# Side-chain edits to a minibinder against homeodomain-interacting protein kinase 1-like

The target was homeodomain-interacting protein kinase 1-like from Scomber scombrus.

Target sequence: MGTTSSSSADDSCIEDYKFLSRLGYGGFGDVFKCVDKRTKKIVALKVSNRPWGLVREASMLKKLMDHKLDQCNIVKFYNSFGTDRCLVFEPLDISLKGHLAETKVVMQLQDIRTVIEQMAEALDALKKIGVIHSDVNTNNIMLMDRVRPFRVKLIDFGMAISTCSAEQSHIDHGYSNR

Starting minibinder: MKELQRMVDEDGKPTLIIFKTDDGDNVFVRIDRDGDDVTINIYNLNTGKFITITIKDGKVEIEIEER

Computed backbone of the complex, before any changes:
Amino acid sequence: MGTTSSSSADDSCIEDYKFLSRLGYGGFGDVFKCVDKRTKKIVALKVSNRPWGLVREASMLKKLMDHKLDQCNIVKFYNSFGTDRCLVFEPLDISLKGHLAETKVVMQLQDIRTVIEQMAEALDALKKIGVIHSDVNTNNIMLMDRVRPFRVKLIDFGMAISTCSAEQSHIDHGYSNR
Amino acid sequence: MKELQRMVDEDGKPTLIIFKTDDGDNVFVRIDRDGDDVTINIYNLNTGKFITITIKDGKVEIEIEER
């Protein structure tokens, strides 16, 4: 009890999670299905496979959650730990690419339209706060479940960038605050 | 050094080992196999030190990085 200053462990540490299976593979990190031992809830845990960790993605995700973009077909981010080397997310089912490969079923036009409309909503919400995802593809579109009409969420903000115009607009409004 | 958890593939071979060092650091060891090629990624979650061991065509390469 001598220290509360282990800041990388204060929110979570790796021992708080039981690793069940590997959900995905990416260039910047691996995603695992885990049980949070404290809450007994299933989460997705992304662990960096780079020396620099996932600092930029974590910063972006915190911005997205501050603007409540989890309400706009974007994955819910809970927390990061280990100096942003581990990211915790809501669990999702399977990527669109994985679903298509597993079922070998050609998507109907209606299904395609539904997915495109949901992704357009997500991208529009990102545009409104000056964010570009930069890596939209079927690996980064996740199904919530296998029930039609499909509900999907956009994941993996490791390539996402901010534009300067969003920050300039915010600063201008801050100056004119009465 | 203390092993905390491991995951194995369908053949029972380790794919992930998590352990705690004597200094209390958590270390993530990922083992990826592609035929005879093996990549071992050792990642200290507390320091960011990263070691990659690549075994390909009978040759071993080791890369060490710190943040």

All structures and binding changes described here were computed from modelled interfaces rather than measured.

## Trial 1

L16V+N26Y+Y43N came out ahead of the starting design in the prediction and was carried forward. On the binder's third strand, Y26 kept the asparagine's contact with target I14, reached C13 and hydrogen-bonded to E15. V16, on the second strand, retained target F32 but lost F19. On the fourth, N43 traded the tyrosine's hydrogen bonds with target R85 and the R50 backbone for a bond to the S48 backbone. The wider reach of Y26 may have contributed, but no edit was tested alone.

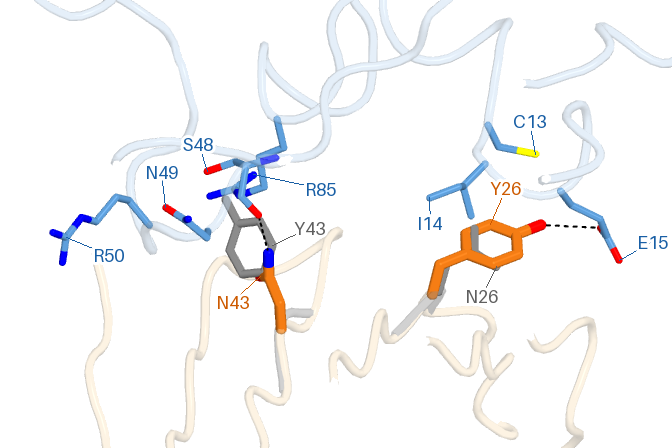
Y43N and N26Y, with old side chains in gray, new ones in orange and target residues, including I14, E15 and S48, in blue. Each close-up shows one of several predicted models, with close polar atoms joined by dashes; some don't hold up in repeat predictions, and the text doesn't count them.

## Trial 2

Y26L+R30T+N43F was computed to be strongly unfavorable relative to the best design so far. L26 could not hydrogen-bond to target E15, and the short, neutral T30 gave up a salt bridge to target D30. F43 lay against target S48 through R50 and R85, without the backbone hydrogen bond. The lost polar pairings probably outweighed this added packing.

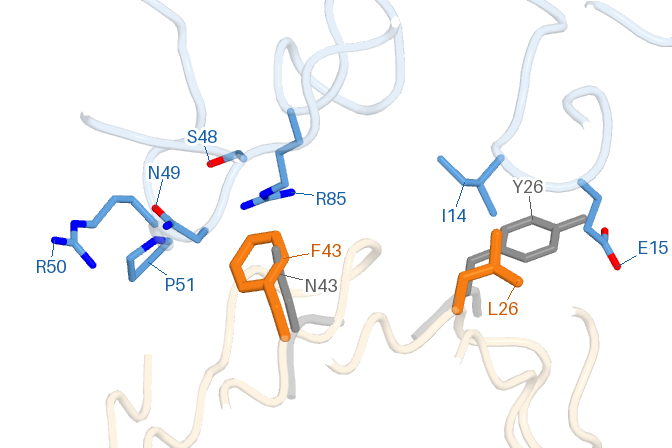
N43F and Y26L with target I14, E15, S48, R50 and R85.

## Trial 3

G48L, on the fifth strand, was expected to hurt binding. The glycine had only grazed target P51 and R85. Leucine settled against P51, but binder F50 lost both target R50 and P51, suggesting that the new bulk displaced a more useful contact.

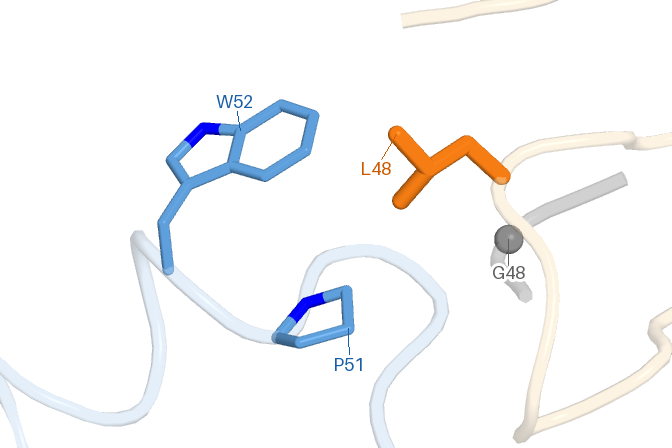
G48L near target P51 and W52, with the old binder superimposed on the new pose.

## Trial 4

F28Y was computed to be favorable and became part of the best design so far. This third-strand ring stayed against target I14, F32 and V47, left F19, and gained a hydrogen bond to D30. Binder R30 also reached target Y25 and bonded to the backbone of G26 and G29, although binder D32 lost its salt bridge to target R22. Tyrosine appeared to suit a site where a hydrophobic patch bordered an acidic side chain.

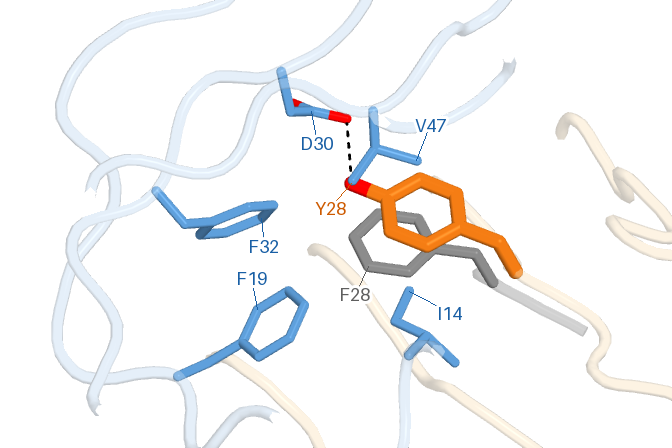
F28Y among target I14, F19, D30, F32 and V47.

## Trial 5

With F50L, the design came out far behind in the prediction. The fifth-strand phenylalanine had covered target loop residues N49, R50 and P51, whereas leucine reached only N49. Aromatic rings often stack well on proline, and losing that broad face was a plausible cause.

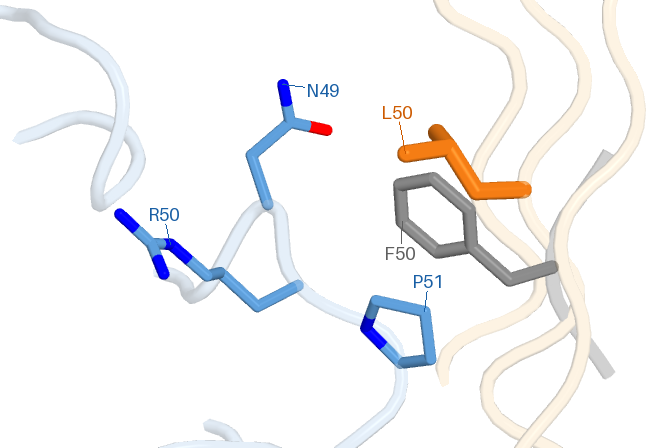
F50L beside target N49, R50 and P51.

## Trial 6

Q5H+F50Y+R67A was expected to hurt considerably. On the first strand, H5 rested on target F19 but lacked glutamine's hydrogen bonds to the Y17 and F19 backbone. Y50 preserved the loop contacts and added hydrogen bonds to target N49, while the terminal A67 removed a positive charge near target R85. Those apparent gains left the histidine a suspect, though its effect was not isolated.

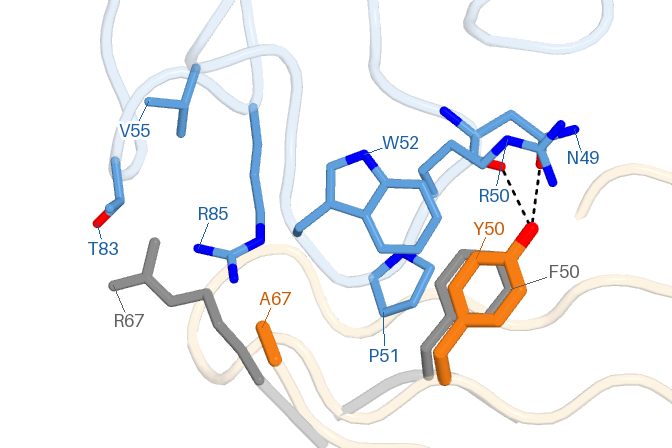
F50Y and R67A with target N49, R50, P51, W52 and R85.

## Trial 7

L4E+Q5R+R30K was computed to be highly unfavorable. The binder could no longer be placed reliably, so its new contacts were unknown. Previously, L4 had touched target E15, Q5 had bonded to the target backbone, and R30 had engaged target G26, G29 and D30. A glutamate near E15 might have been repelled, and lysine offers fewer hydrogen-bonding groups than arginine, but both explanations remained conjecture.

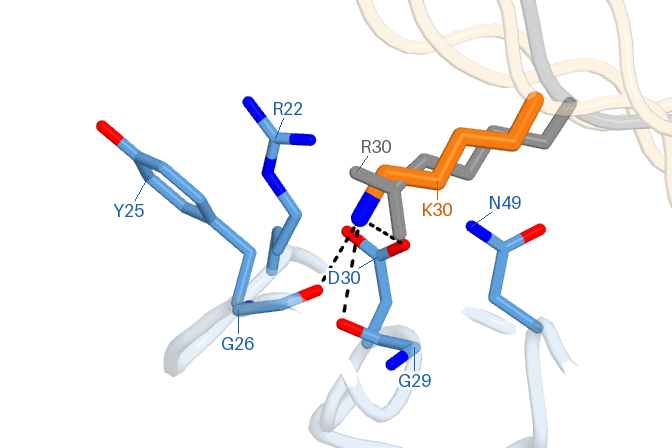
R30K with target R22, Y25, G26, G29, D30 and N49.

## Trial 8

T15V+L45M+E65M came out behind the best design so far in the prediction. In a binder loop, L45 had spanned target I14, R85 and C86, of which the more flexible methionine kept only I14. V15 gained target R22, and M65 still met P51. The reduced packing at position 45 may have mattered, as may the loss of binder N43's bond to target S48.

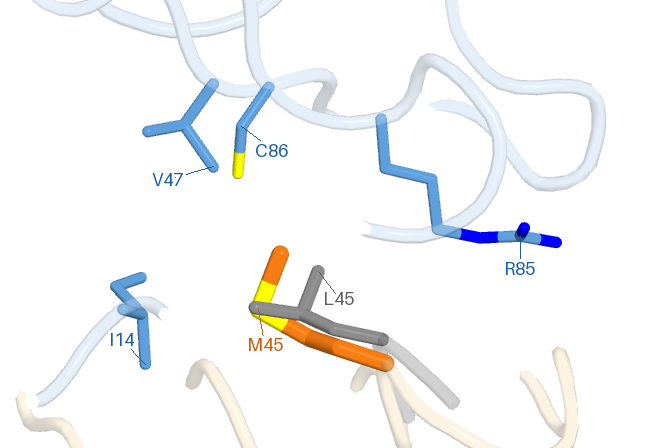
L45M near target I14, V47, R85 and C86.

## Trial 9

F50T was expected to hurt binding severely. The small, polar threonine scarcely reached target N49, R50 and P51, all of which the ring had covered. Together with F50L, this suggested that the loop called for a large, flat partner.

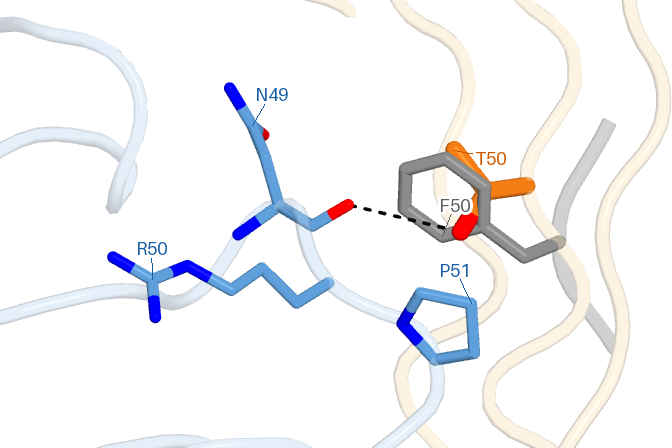
F50T beside target N49, R50 and P51.

## Trial 10

R30H, on the third strand, was computed to be unfavorable. Histidine replaced a like-charge approach to target R22 with a hydrogen bond, but surrendered the D30 salt bridge and the bonds to the G26 and G29 backbone. Binder Y28 also lost its bond to target D30. Arginine's length and charge seemed worth the nearby repulsion.

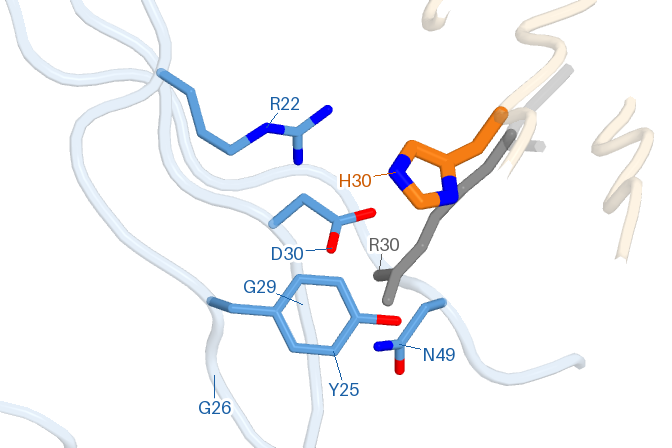
R30H among target R22, G26, G29 and D30.

## Trial 11

N41Y came out about level in the prediction and was not retained. Asparagine and tyrosine both leaned on target N49 from the fourth strand, so the larger side chain found no new partner.

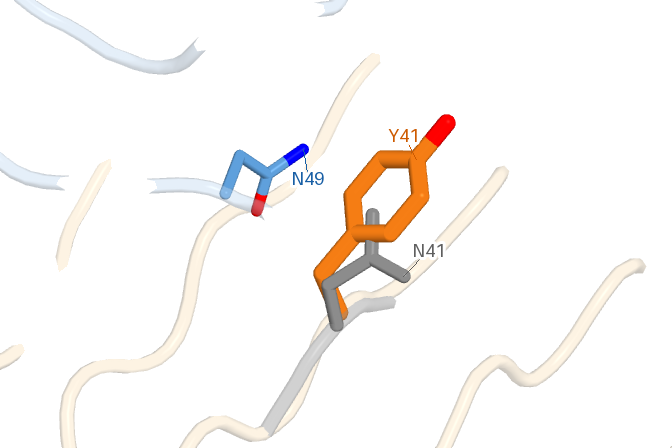
N41Y next to target N49.

## Trial 12

The second-strand edit I18W was computed to be very unfavorable. Isoleucine had fitted against target I14 and F19, while tryptophan met V47 instead, and binder M7 lost F19 as well. The indole was probably too bulky for this part of the hydrophobic patch.

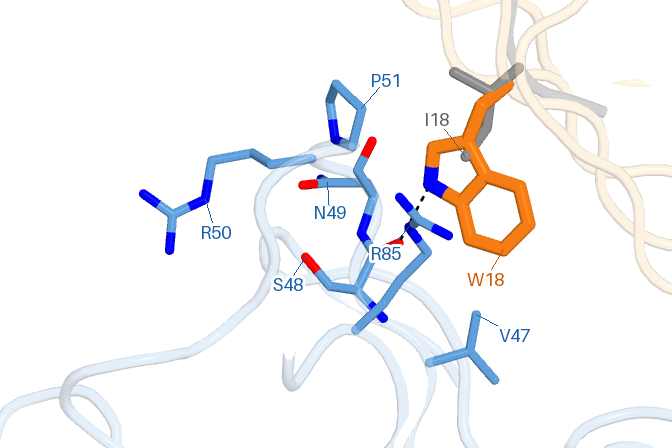
I18W with target V47 through P51 and R85, with the old binder superimposed on the new pose.

## Trial 13

L45T+E65D came out well behind in the prediction. Threonine gave up leucine's packing against target I14, R85 and C86 and merely brushed G82 and R85. On the sixth strand, D65 still touched target P51. The contacts pointed to position 45, although, as in trial 8, position 65 had changed too.

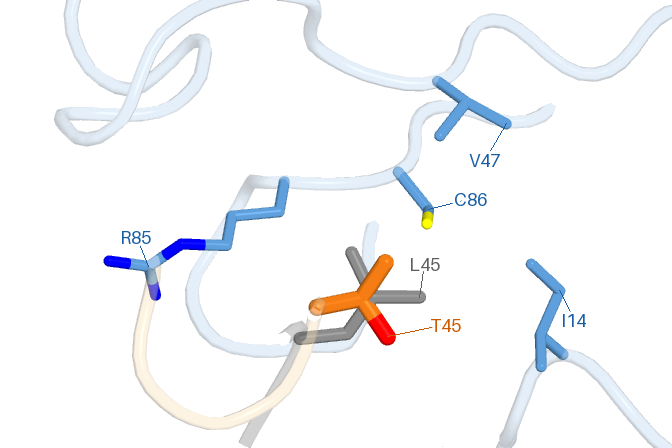
L45T near target I14, V47, R85 and C86.

## Trial 14

M7K was expected to make little difference and was set aside. The first-strand methionine had touched target F19, S21 and F32. Lysine kept F32 and hydrogen-bonded to the target L20 backbone, perhaps offsetting the lost packing.

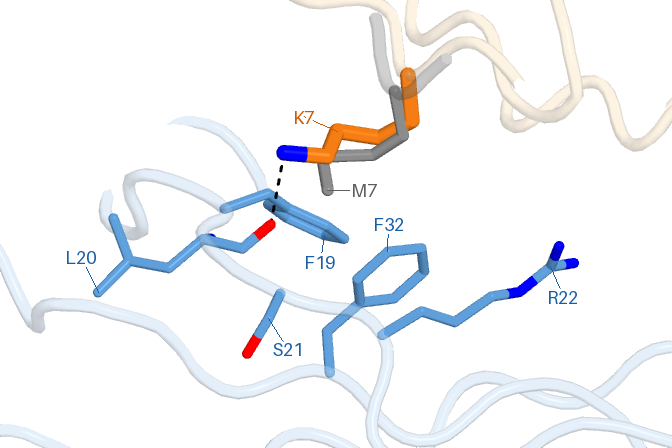
M7K with target F19, L20, S21 and F32.

## Trial 15

Q5I was computed to be unfavorable. Isoleucine lay against target F19, but its nonpolar side chain could not reproduce glutamine's bonds to the Y17 and F19 backbone. Binder I18 also lost target I14, and binder Y28 lost target F32, so the cost may have extended beyond the edited site.

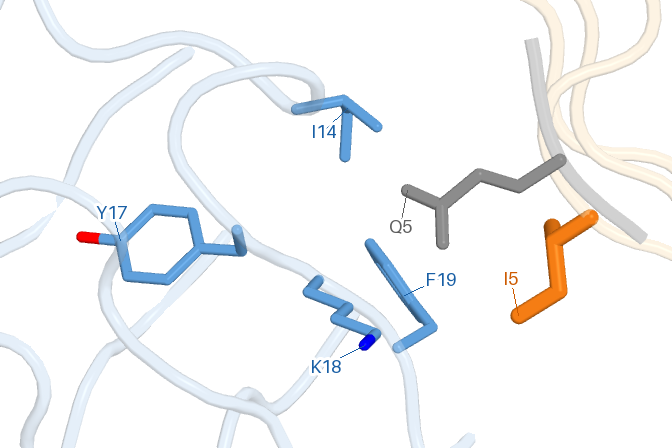
Q5I beside target I14, Y17, K18 and F19.

## Trial 16

M7F+R67P was expected to help and was kept. F7 preserved methionine's contacts with target F19, S21 and F32 and extended to R22. P67 made no lasting contact but removed the positive charge near target R85, which now hydrogen-bonded to the backbone of binder G48. Binder Q5 lost its hydrogen bonds, indicating that they were not indispensable. Aromatic packing, charge relief or both could have produced the gain.

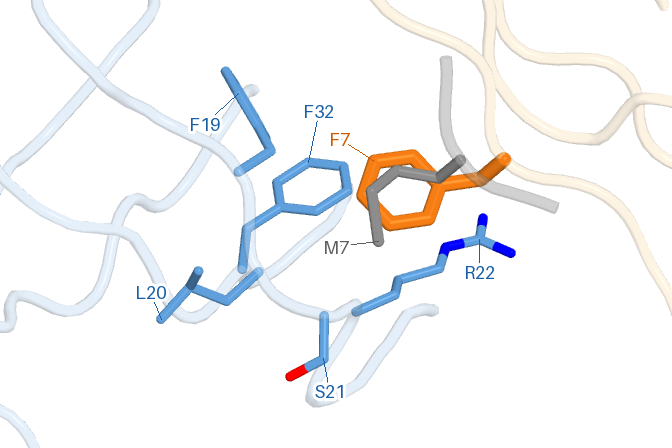
M7F with target F19, S21, R22 and F32.

## The final design and the target's preferences

The best design overall carried M7F+L16V+N26Y+F28Y+Y43N+R67P. It came out far ahead of the start in the prediction, with a confidently modelled interface.

Final sequence: MKELQRFVDEDGKPTVIIFKTDDGDYVYVRIDRDGDDVTININNLNTGKFITITIKDGKVEIEIEEP

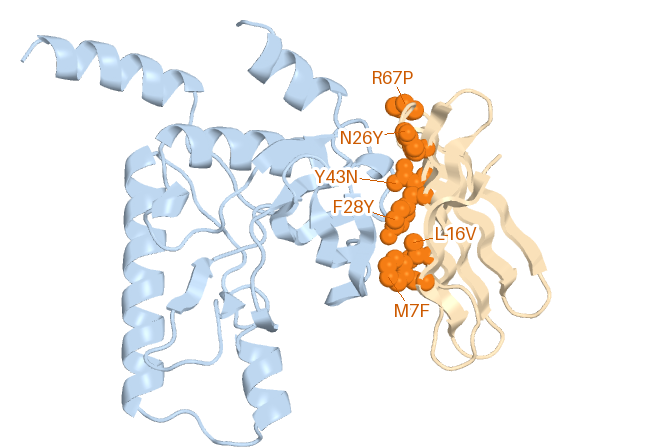
The whole final complex, with the target in pale blue, the binder in pale orange and side chains that differ from the start as orange spheres.

The predictions favored a binder sheet that covered target I14, F19, F32 and V47 with aromatic or medium-sized aliphatic side chains, supplied by F7, V16, I18 and Y28 and supported by L45 in a loop. Around that patch they favored matched polar groups: binder Y26 and K20 facing target E15, and binder Y28 and R30 facing target D30, with the arginine also reaching the glycine-rich loop. At binder position 50, phenylalanine was the preferred cover for target N49 through P51.

They disfavored smaller side chains at binder position 50, histidine at 30, isoleucine in place of Q5, and added bulk at 18 or 48. Replacing L45 also looked costly, though it was tested only in combination. Extra size appeared useful where it extended a contact while leaving the neighboring packing largely intact.